Researcher: What surface of the target does the binder cover?

Modeller: Mostly a stretch of strands with adjoining loops, where charged and polar side chains lie among hydrophobic ones. The target is a YkuD domain-containing protein, and the binder is a nanobody. The structures, like the effect of every swap, are computed rather than measured.

Researcher: Here is the target: MRQVTIIVTSFTLANAHIPSYPDSQNYQILYRVPLYRIYVEGRDAANNLVQEDFEAIRFGVHKSTSSQPMVVGMAQAQTHTLSWEDISTMPGNAWRVYDGFFIHEGPEYPLNGNFGSIGCVEICGVSEWDRFNKVIKDLTGVNNYNQISNSNLLTAEYEIATRPPLIQV

And the starting nanobody: ELQLVESGGGLVQAGGSLTVSCAASGDISSFKGHGWSRQAPGKERELVAEILAVGSKAYADTVKGRFTISRDNAKNTLYLQMNSLKPEDTAMYYCAARVKDEYASELHWGQGTQVTVSG

The predicted pose of the binder on its target:
């Protein structure tokens, strides 16, 4: 069993358009947030370094019915051991980072405005969530998410990032 | 201590090309990632290109197709070839490195080299 690290970088690659959450404002108001480089790093069974790239939403927009919108998410440098969770709400399954913060599936098409975020890391792109989890299983050498969790094989390292400004599309 | 020294900046006309270089005092083949950031007056510093240890390259959307990152491990030098330059590319360009021994991922920075694109 091998250790695997997710690097949540400060490198912005592109943008996503997202509604606020939990008040989506009927998807009539969208916000532009950056897409960040995320990479999964570990060693394969032959001890070769592997680094696989992903794009993710890192910051979202919180709004309740009675509040003003604000950008939310983990901006500070932090390191956490992750655990697999079966979340009863959609998207269903996630890696827990800390308390109520997760890494989970994001939109296939980040500009389509159909996926809210309140600061979780959301892996974007067609089939990219499946590829993300396959890479983790391959690099740990463990084909069971609960065993990865119980053996503390997966960590996330957040780089310090500047919290993006609130930008309405 | 790791030293990163940028060079090759200057004044160039819009549509022109320029290469900037970053010489490292250490073995760049050991870096997790090695890249370029830029900061224009009144703006936040942003990463624009990075190459990972395994050779995977990424570019900010604003420079894709115009900029090319490369490295020469024998010379411990990173390069950024900038083509089709625009006035919006005017900035201080910083070399950045992600090193293996950090408990949390952090970037190490050089002192910068100025690139000025006149219209």
């Amino acid at each position: 069993m091998r250790q695997v690290t997710i690097i949540v970088t400060s490198f912005t690659l592109a943008n996503a358009h997202i509604p606020s959450y939990p008040d989506s404002q009927n998807y009539q108001i969208l916000y532009r947030v950056p897409l960040y480089r995320i990479y999964v790093e570990g060693r394969d069974a032959a001890n070769n370094l592997v680094q696989e790239d992903f794009e993710a939403i890192r910051f979202g927009v919180h709004k309740s019915t009675s509040s003003q919108p604000m950008v939310v998410g983990m901006a500070q440098a932090q390191t956490h051991t992750l655990s697999w969770e079966d979340i009863s709400t959609m998207p269903g399954n996630a890696w827990r980072v800390y308390d109520g913060f997760f890494i989970h599936e994001g939109p296939e098409y980040p500009l389509n405005g159909n996926f809210g975020s309140i600061g979780c890391v959301e892996i974007c792109g067609v089939s990219e969530w499946d590829r993300f989890n396959k890479v983790i299983k391959d690099l740990t050498g463990v084909n069971n998410y609960n065993q990865i969790s119980n053996s503390n094989l997966l960590t996330a390292e957040y780089e310090i990032a500047t919290r993006p400004p609130l930008i309405q599309v | 201590e790791l030293q990163l020294v940028e060079s090759g900046g200057g004044l160039v006309q819009a549509g022109g090309s320029l290469t900037v270089s970053c010489a490292a005092s250490g073995d760049i083949s050991s870096f997790k990632g090695h890249g370029w950031s830029r900061q224009a007056p009144g703006k936040e510093r942003e990463l624009v290109a990075e190459i990972l240890a395994v050779g995977s390259k990424a570019y900010a959307d604003t420079v894709k197709g115009r900029f090319t990152i490369s490295r020469d491990n024998a010379k411990n030098t990173l390069y950024l070839q900038m083509n089709s330059l625009k006035p919006e590319d005017t900035a201080m360009y910083y070399c950045a490195a992600r090193v293996k021994d950090e408990y949390a991922s952090e970037l190490h920075w050089g002192q910068g080299t100025q690139v000025t694109v006149s219209g």

Numbering runs sequentially along each chain, with no antibody scheme. Each round alters the template, meaning the best design so far. What does V54Q do?

Modeller: In CDR2, V54 rests against the target's L49 and Q51, and its backbone hydrogen-bonds to Q51. The swap is predicted to be severely damaging. No reliable binding pose emerges, perhaps because a longer, polar side chain suits the spot beside L49 poorly.

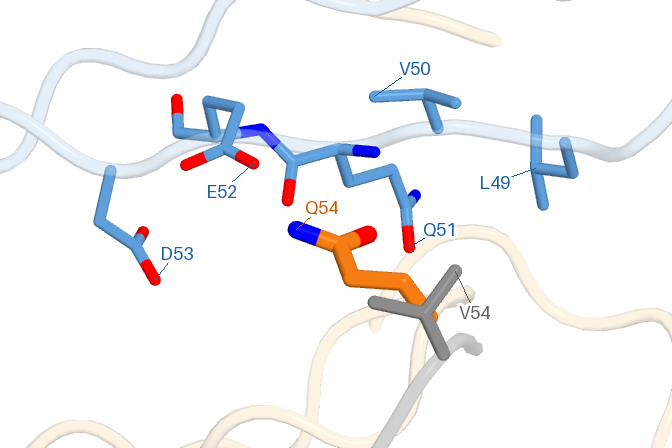
V54Q laid onto the earlier design's pose, with the old side chain gray, the new one orange and target residues including L49, V50 and Q51 blue. In every panel, a dashed line is a polar contact in that particular model; the discussion ignores those that don't recur across predictions.

Researcher: And K32R, in CDR1?

Modeller: K32 forms a salt bridge with the target's E41 and a backbone hydrogen bond to Q51. Arginine is favored by the calculation and enters the template. It keeps those contacts, adds a salt bridge to the target's E157 and lies against I7 and Y39. Its broad guanidinium group probably spans the acidic residues better than lysine's amine.

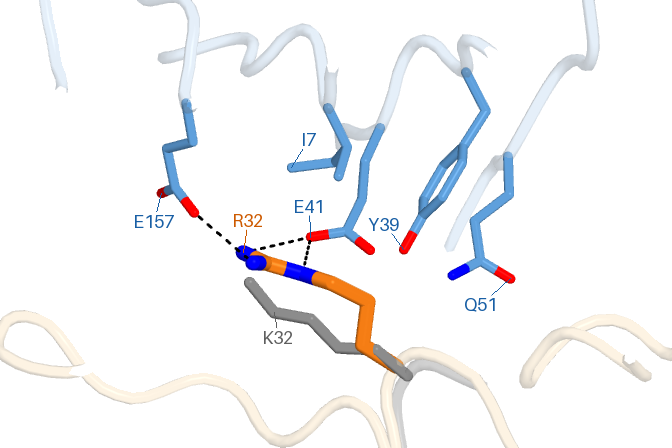
K32R with target residues I7, Y39, E41, Q51 and E157.

Researcher: What about S105A?

Modeller: This CDR3 serine only grazes the target's A77, Y158, E159 and I160. The swap is predicted to be neutral, so the template stays. Alanine still brushes A77 and I160, and the hydroxyl seems to contribute little in this template.

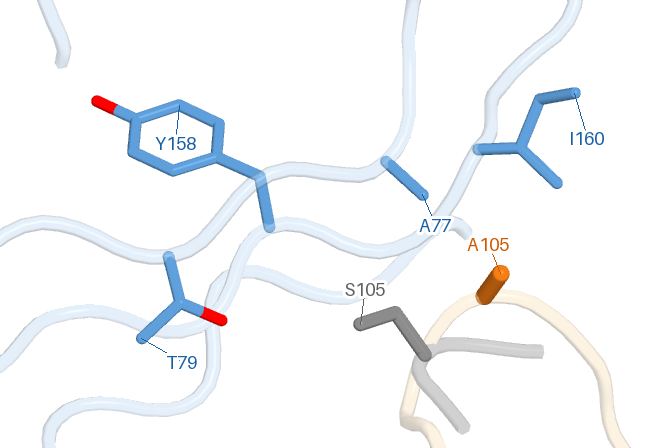
S105A with target residues A77, T79, Y158 and I160.

Researcher: How does S56N fare?

Modeller: S56, in CDR2, hydrogen-bonds to the target's D53 and, through its backbone, to R37. Asparagine is predicted to be tolerated, without a gain, and is not kept. It retains the D53 bond and trades R37 for the backbone of Q51, plausibly an even exchange.

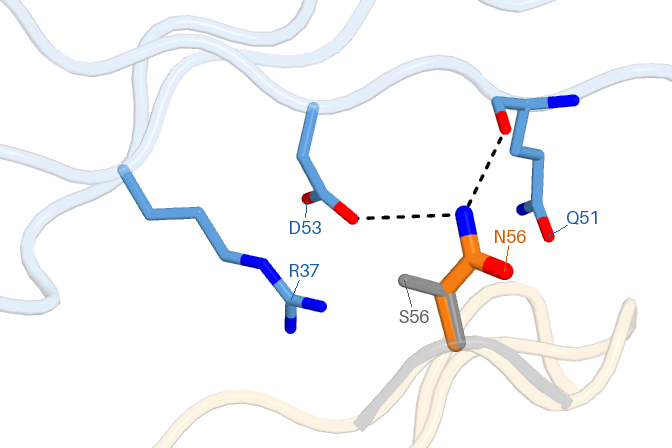
S56N with target residues R37, Q51 and D53.

Researcher: What happens with A53F?

Modeller: The backbone of A53, also in CDR2, hydrogen-bonds to the target's Q51. The calculation strongly disfavors the swap and gives no dependable pose. A ring probably cannot fit where the backbone approaches the target so closely.

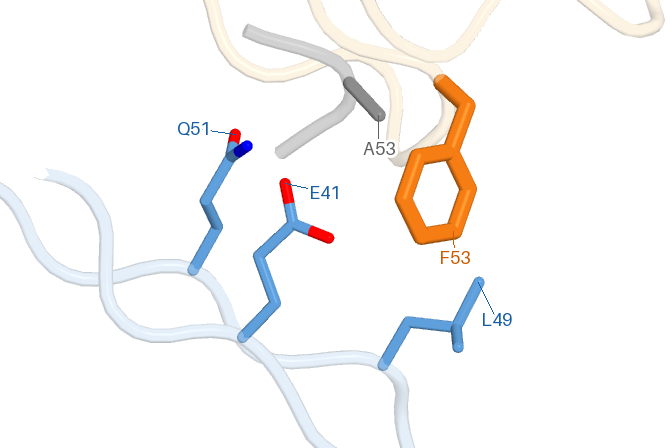
A53F with target residues E41, L49 and Q51.

Researcher: And L52T, next door?

Modeller: L52 nestles against the target's R37, Y39 and Q51. The variant is predicted to bind more weakly. Threonine hydrogen-bonds to Q51 but gives up leucine's packing, and the binder's V54 loses touch with the target's V50. The polar bond apparently cannot replace that nonpolar contact.

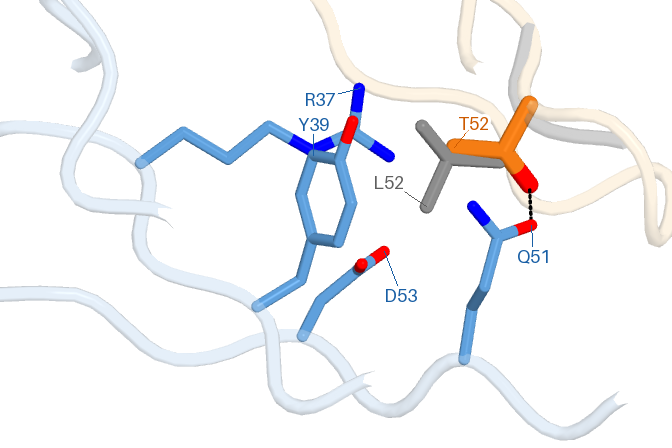
L52T with target residues R37, Y39, Q51 and D53.

Researcher: What does the V54S round show?

Modeller: In this template, V54 touches the target's L49, V50 and Q51. Serine is predicted to be deleterious. It keeps the backbone bond to Q51 and adds a side-chain bond, yet leaves L49 and V50. Together with V54Q, this suggests the position needs a compact hydrophobic group.

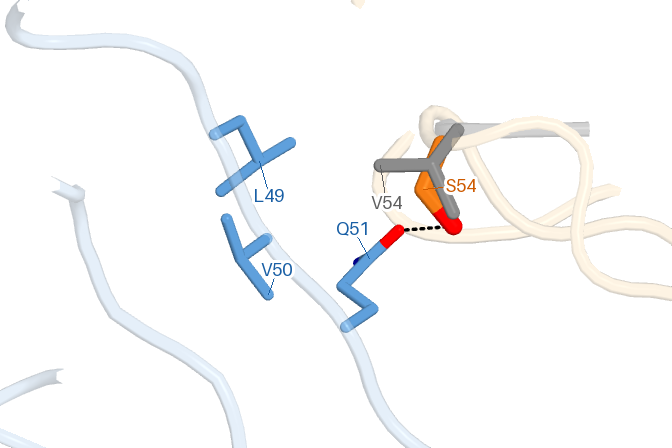
V54S with target residues L49, V50 and Q51.

Researcher: How about R32H?

Modeller: R32 pairs with the target's E41 and E157 and contacts I7 and Y39. Histidine is disfavored by the calculation. It hydrogen-bonds to E41 and touches L49, but the salt bridges vanish, and the binder's V54 parts from L49 and V50. New contacts from the binder's A58 and K100 do not compensate. Histidine is probably too short and too weakly charged.

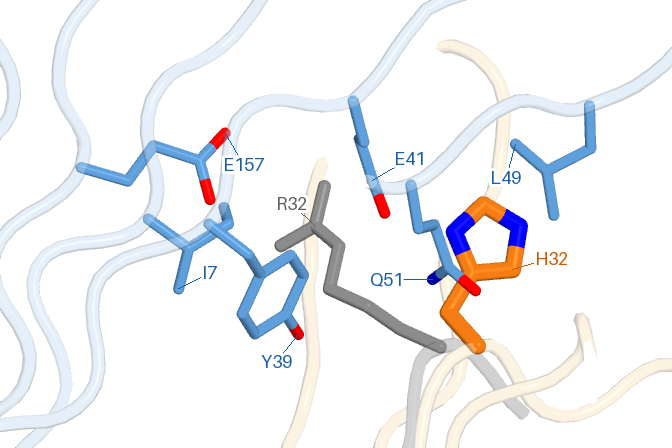
R32H with target residues I7, Y39, E41, L49 and E157.

Researcher: What comes of L52D?

Modeller: It replaces the leucine lying against the target's R37, Y39 and Q51. Binding is predicted to be far weaker, with no trustworthy pose. The likely cost is stripping water from a carboxylate at a site suited to nonpolar packing.

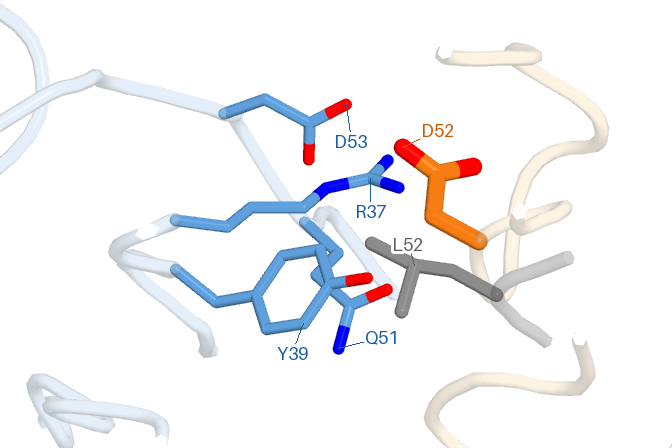
L52D with target residues R37, Y39, Q51 and D53.

Researcher: And R98Y, in CDR3?

Modeller: R98 lies along the target's T9 and E159, forming a salt bridge with the latter. Tyrosine is predicted to be highly deleterious. There is no credible pose to inspect, but losing the charge while adding a rigid ring could explain it.

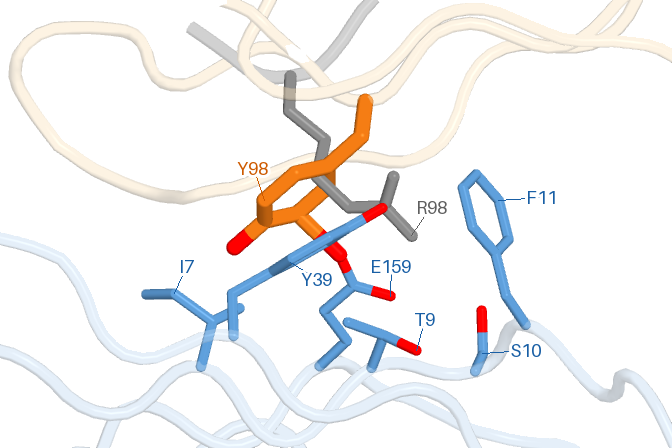
R98Y with target residues T9, F11, Y39 and E159.

Researcher: What about R98I?

Modeller: The same arginine contacts, with T9 and E159, are at stake. This swap is predicted to be damaging, though less so than tyrosine. Isoleucine meets the target's T9, F11 and Y39 but cannot pair with E159. Elsewhere, the binder's L47 and E50 gain contacts while L52 and S56 lose some. Both swaps point to the value of the positive charge.

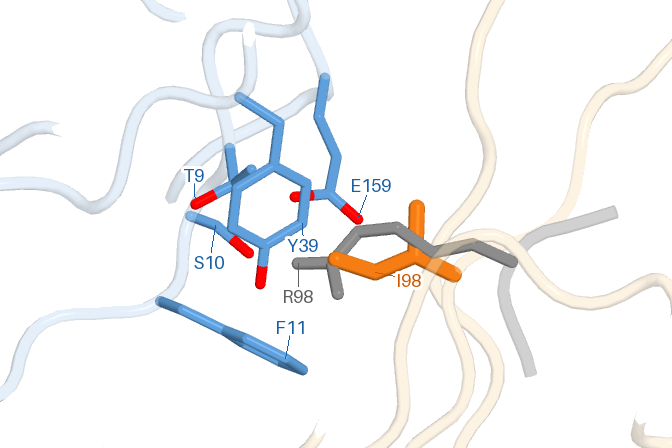
R98I with target residues T9, F11, Y39 and E159.

Researcher: How does L52W turn out?

Modeller: Leucine's partners on the target are again R37, Y39 and Q51. Tryptophan is heavily disfavored by the calculation. It touches I7, Y39 and Q51 and hydrogen-bonds to Y39. However, the binder's E50 loses its salt bridge to the target's R37, and the binder's S56 loses its hydrogen bonds. The bulky ring seems to displace its neighbors.

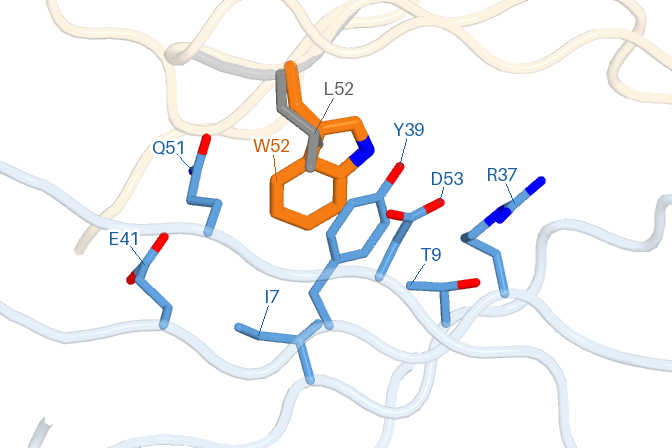
L52W with target residues I7, R37, Y39, Q51 and D53.

Researcher: And L52F?

Modeller: Starting from that same leucine packing, the variant is predicted to bind much more weakly. Phenylalanine keeps the target's R37, Y39 and Q51 and reaches D53, while the binder's V54 and S56 lose V50 and R37 respectively. Those changes hardly explain so large a drop, but the series suggests that leucine's size and shape matter alongside its hydrophobicity.

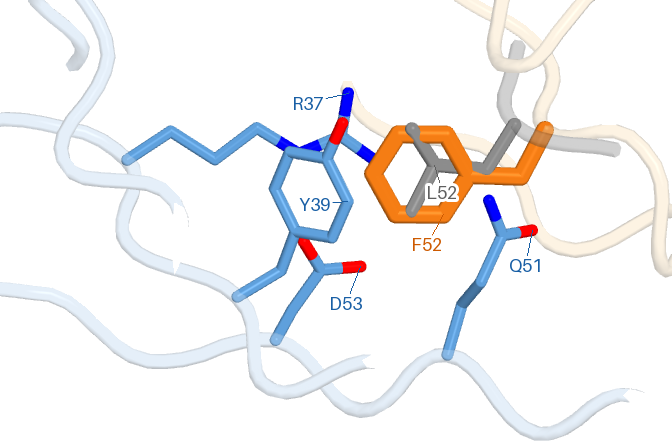
L52F with target residues R37, Y39, Q51 and D53.

Researcher: What does D101G do?

Modeller: D101, in CDR3, has no lasting contact with the target. Glycine is predicted to be beneficial and joins K32R in the template. It makes no steady contact either, but the backbone of the binder's Y103 now hydrogen-bonds to the target's T79, and neighboring A104 settles against the target's A77 and Q78. Added flexibility or the loss of a negative charge may let the loop approach.

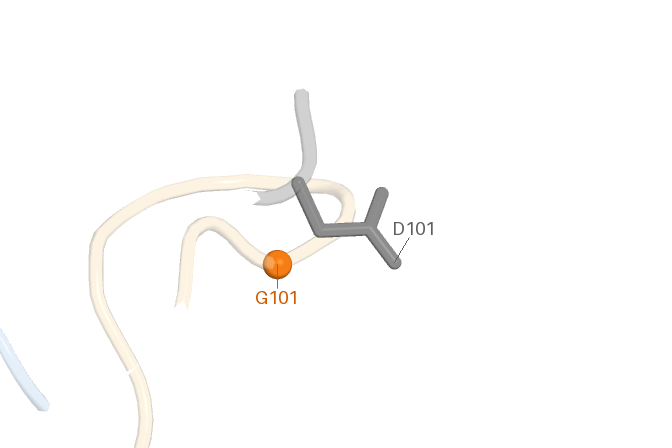
D101G, with the old binder laid onto the new pose and no target residue near enough to draw.

Researcher: How about E106N, in the same loop?

Modeller: E106 only skims the target's E159. The swap is predicted to be very damaging, and no reliable pose remains. The contacts do not explain this, though glutamate might support the loop's shape.

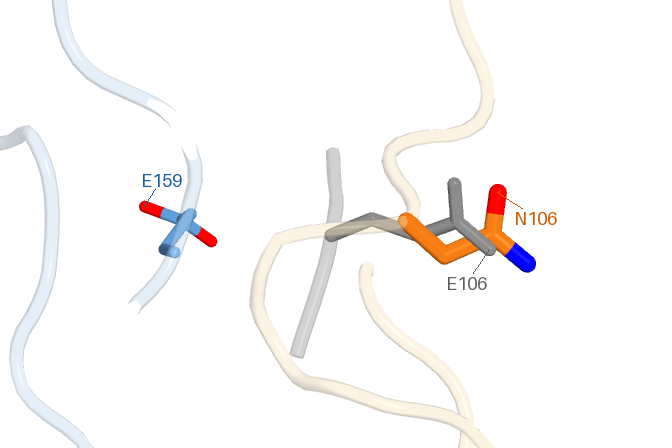
E106N laid onto the earlier design's pose, with target residue E159.

Researcher: What does the K57T round show?

Modeller: K57, in CDR2, has only glancing contact with the target's R37. The predicted effect is neutral, and the template keeps lysine. Threonine makes no persistent contact, consistent with a peripheral position.

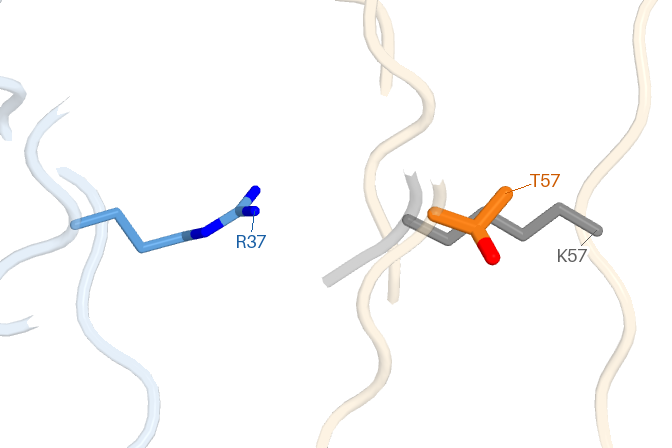
K57T with target residue R37.

Researcher: And A58D?

Modeller: This CDR2 alanine sits against the target's R37. The calculation disfavors aspartate. It forms a salt bridge with R37 but lies near the target's negatively charged D53. Meanwhile, the binder's E50 loses its own R37 bridge, L52 leaves R37, and S56 loses its bond to D53. The new pairing seems to come at the expense of existing ones.

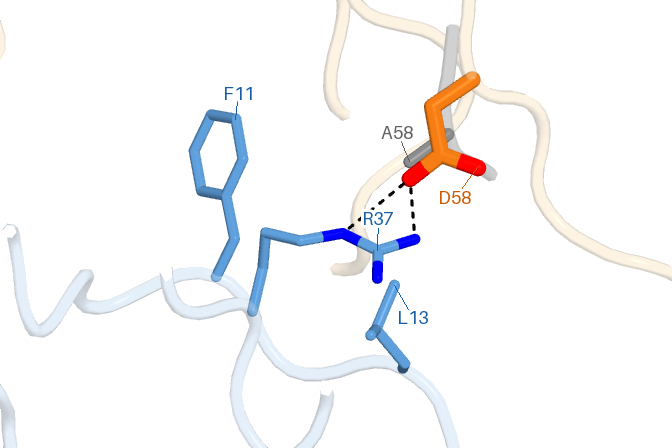
A58D with target residues F11, L13 and R37.

Researcher: What happens with H34M?

Modeller: H34, in CDR1, makes no sustained target contact. Methionine is predicted to be advantageous and is carried into the template. It too stays off the target. The binder's L47 gains contact with the target's L13, although E50 nears the like-charged target residue D53, L52 leaves R37, and S56 loses its D53 bond. These mixed shifts do not explain the gain; better packing within the nanobody is one possibility.

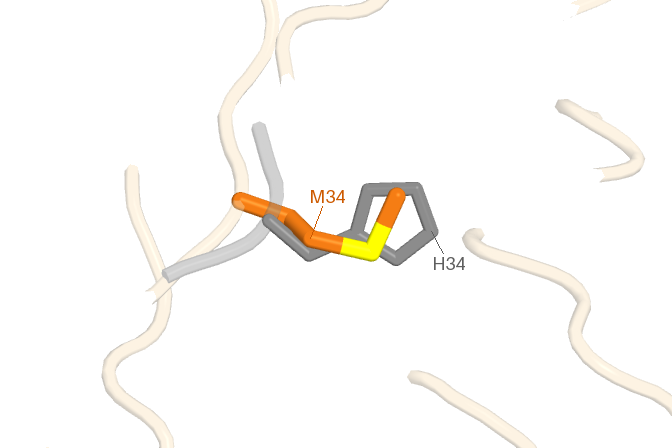
H34M, with no target residue near enough to draw.

Researcher: Which design comes out best overall?

Modeller: The one carrying K32R + H34M + D101G. It is predicted to bind much more tightly than the start, with a confidently modelled interface. Its sequence is: ELQLVESGGGLVQAGGSLTVSCAASGDISSFRGMGWSRQAPGKERELVAEILAVGSKAYADTVKGRFTISRDNAKNTLYLQMNSLKPEDTAMYYCAARVKGEYASELHWGQGTQVTVSG

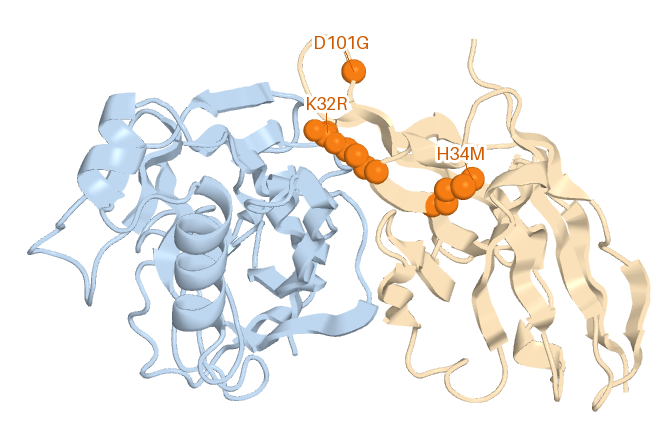
The whole final complex, with the target pale blue, the binder pale orange and side chains that differ from the start as orange spheres.

Researcher: So what does this target want from a binder?

Modeller: The predictions favor long, positive side chains facing its acidic residues: R32 for the target's E41 and E157, and R98 for E159. In CDR2, they favor leucine at 52 against the target's Y39 and Q51, a small alanine at 53, and valine at 54 against L49 and V50, with the backbone at 53 and 54 bonded to Q51. In the final model, the binder's E50 also pairs with the target's R37, while the binder's L47, L107 and W109 gather around the target's F11, though no round tests those positions.

Away from direct contact, the calculation prefers glycine at binder position 101, methionine at 34 and keeping glutamate at 106. It disfavors aromatic rings at 52, 53 and 98, polar replacements at 52 and 54, losing the positive charge at 32 or 98, and an aspartate at 58 that appears to compete with E50.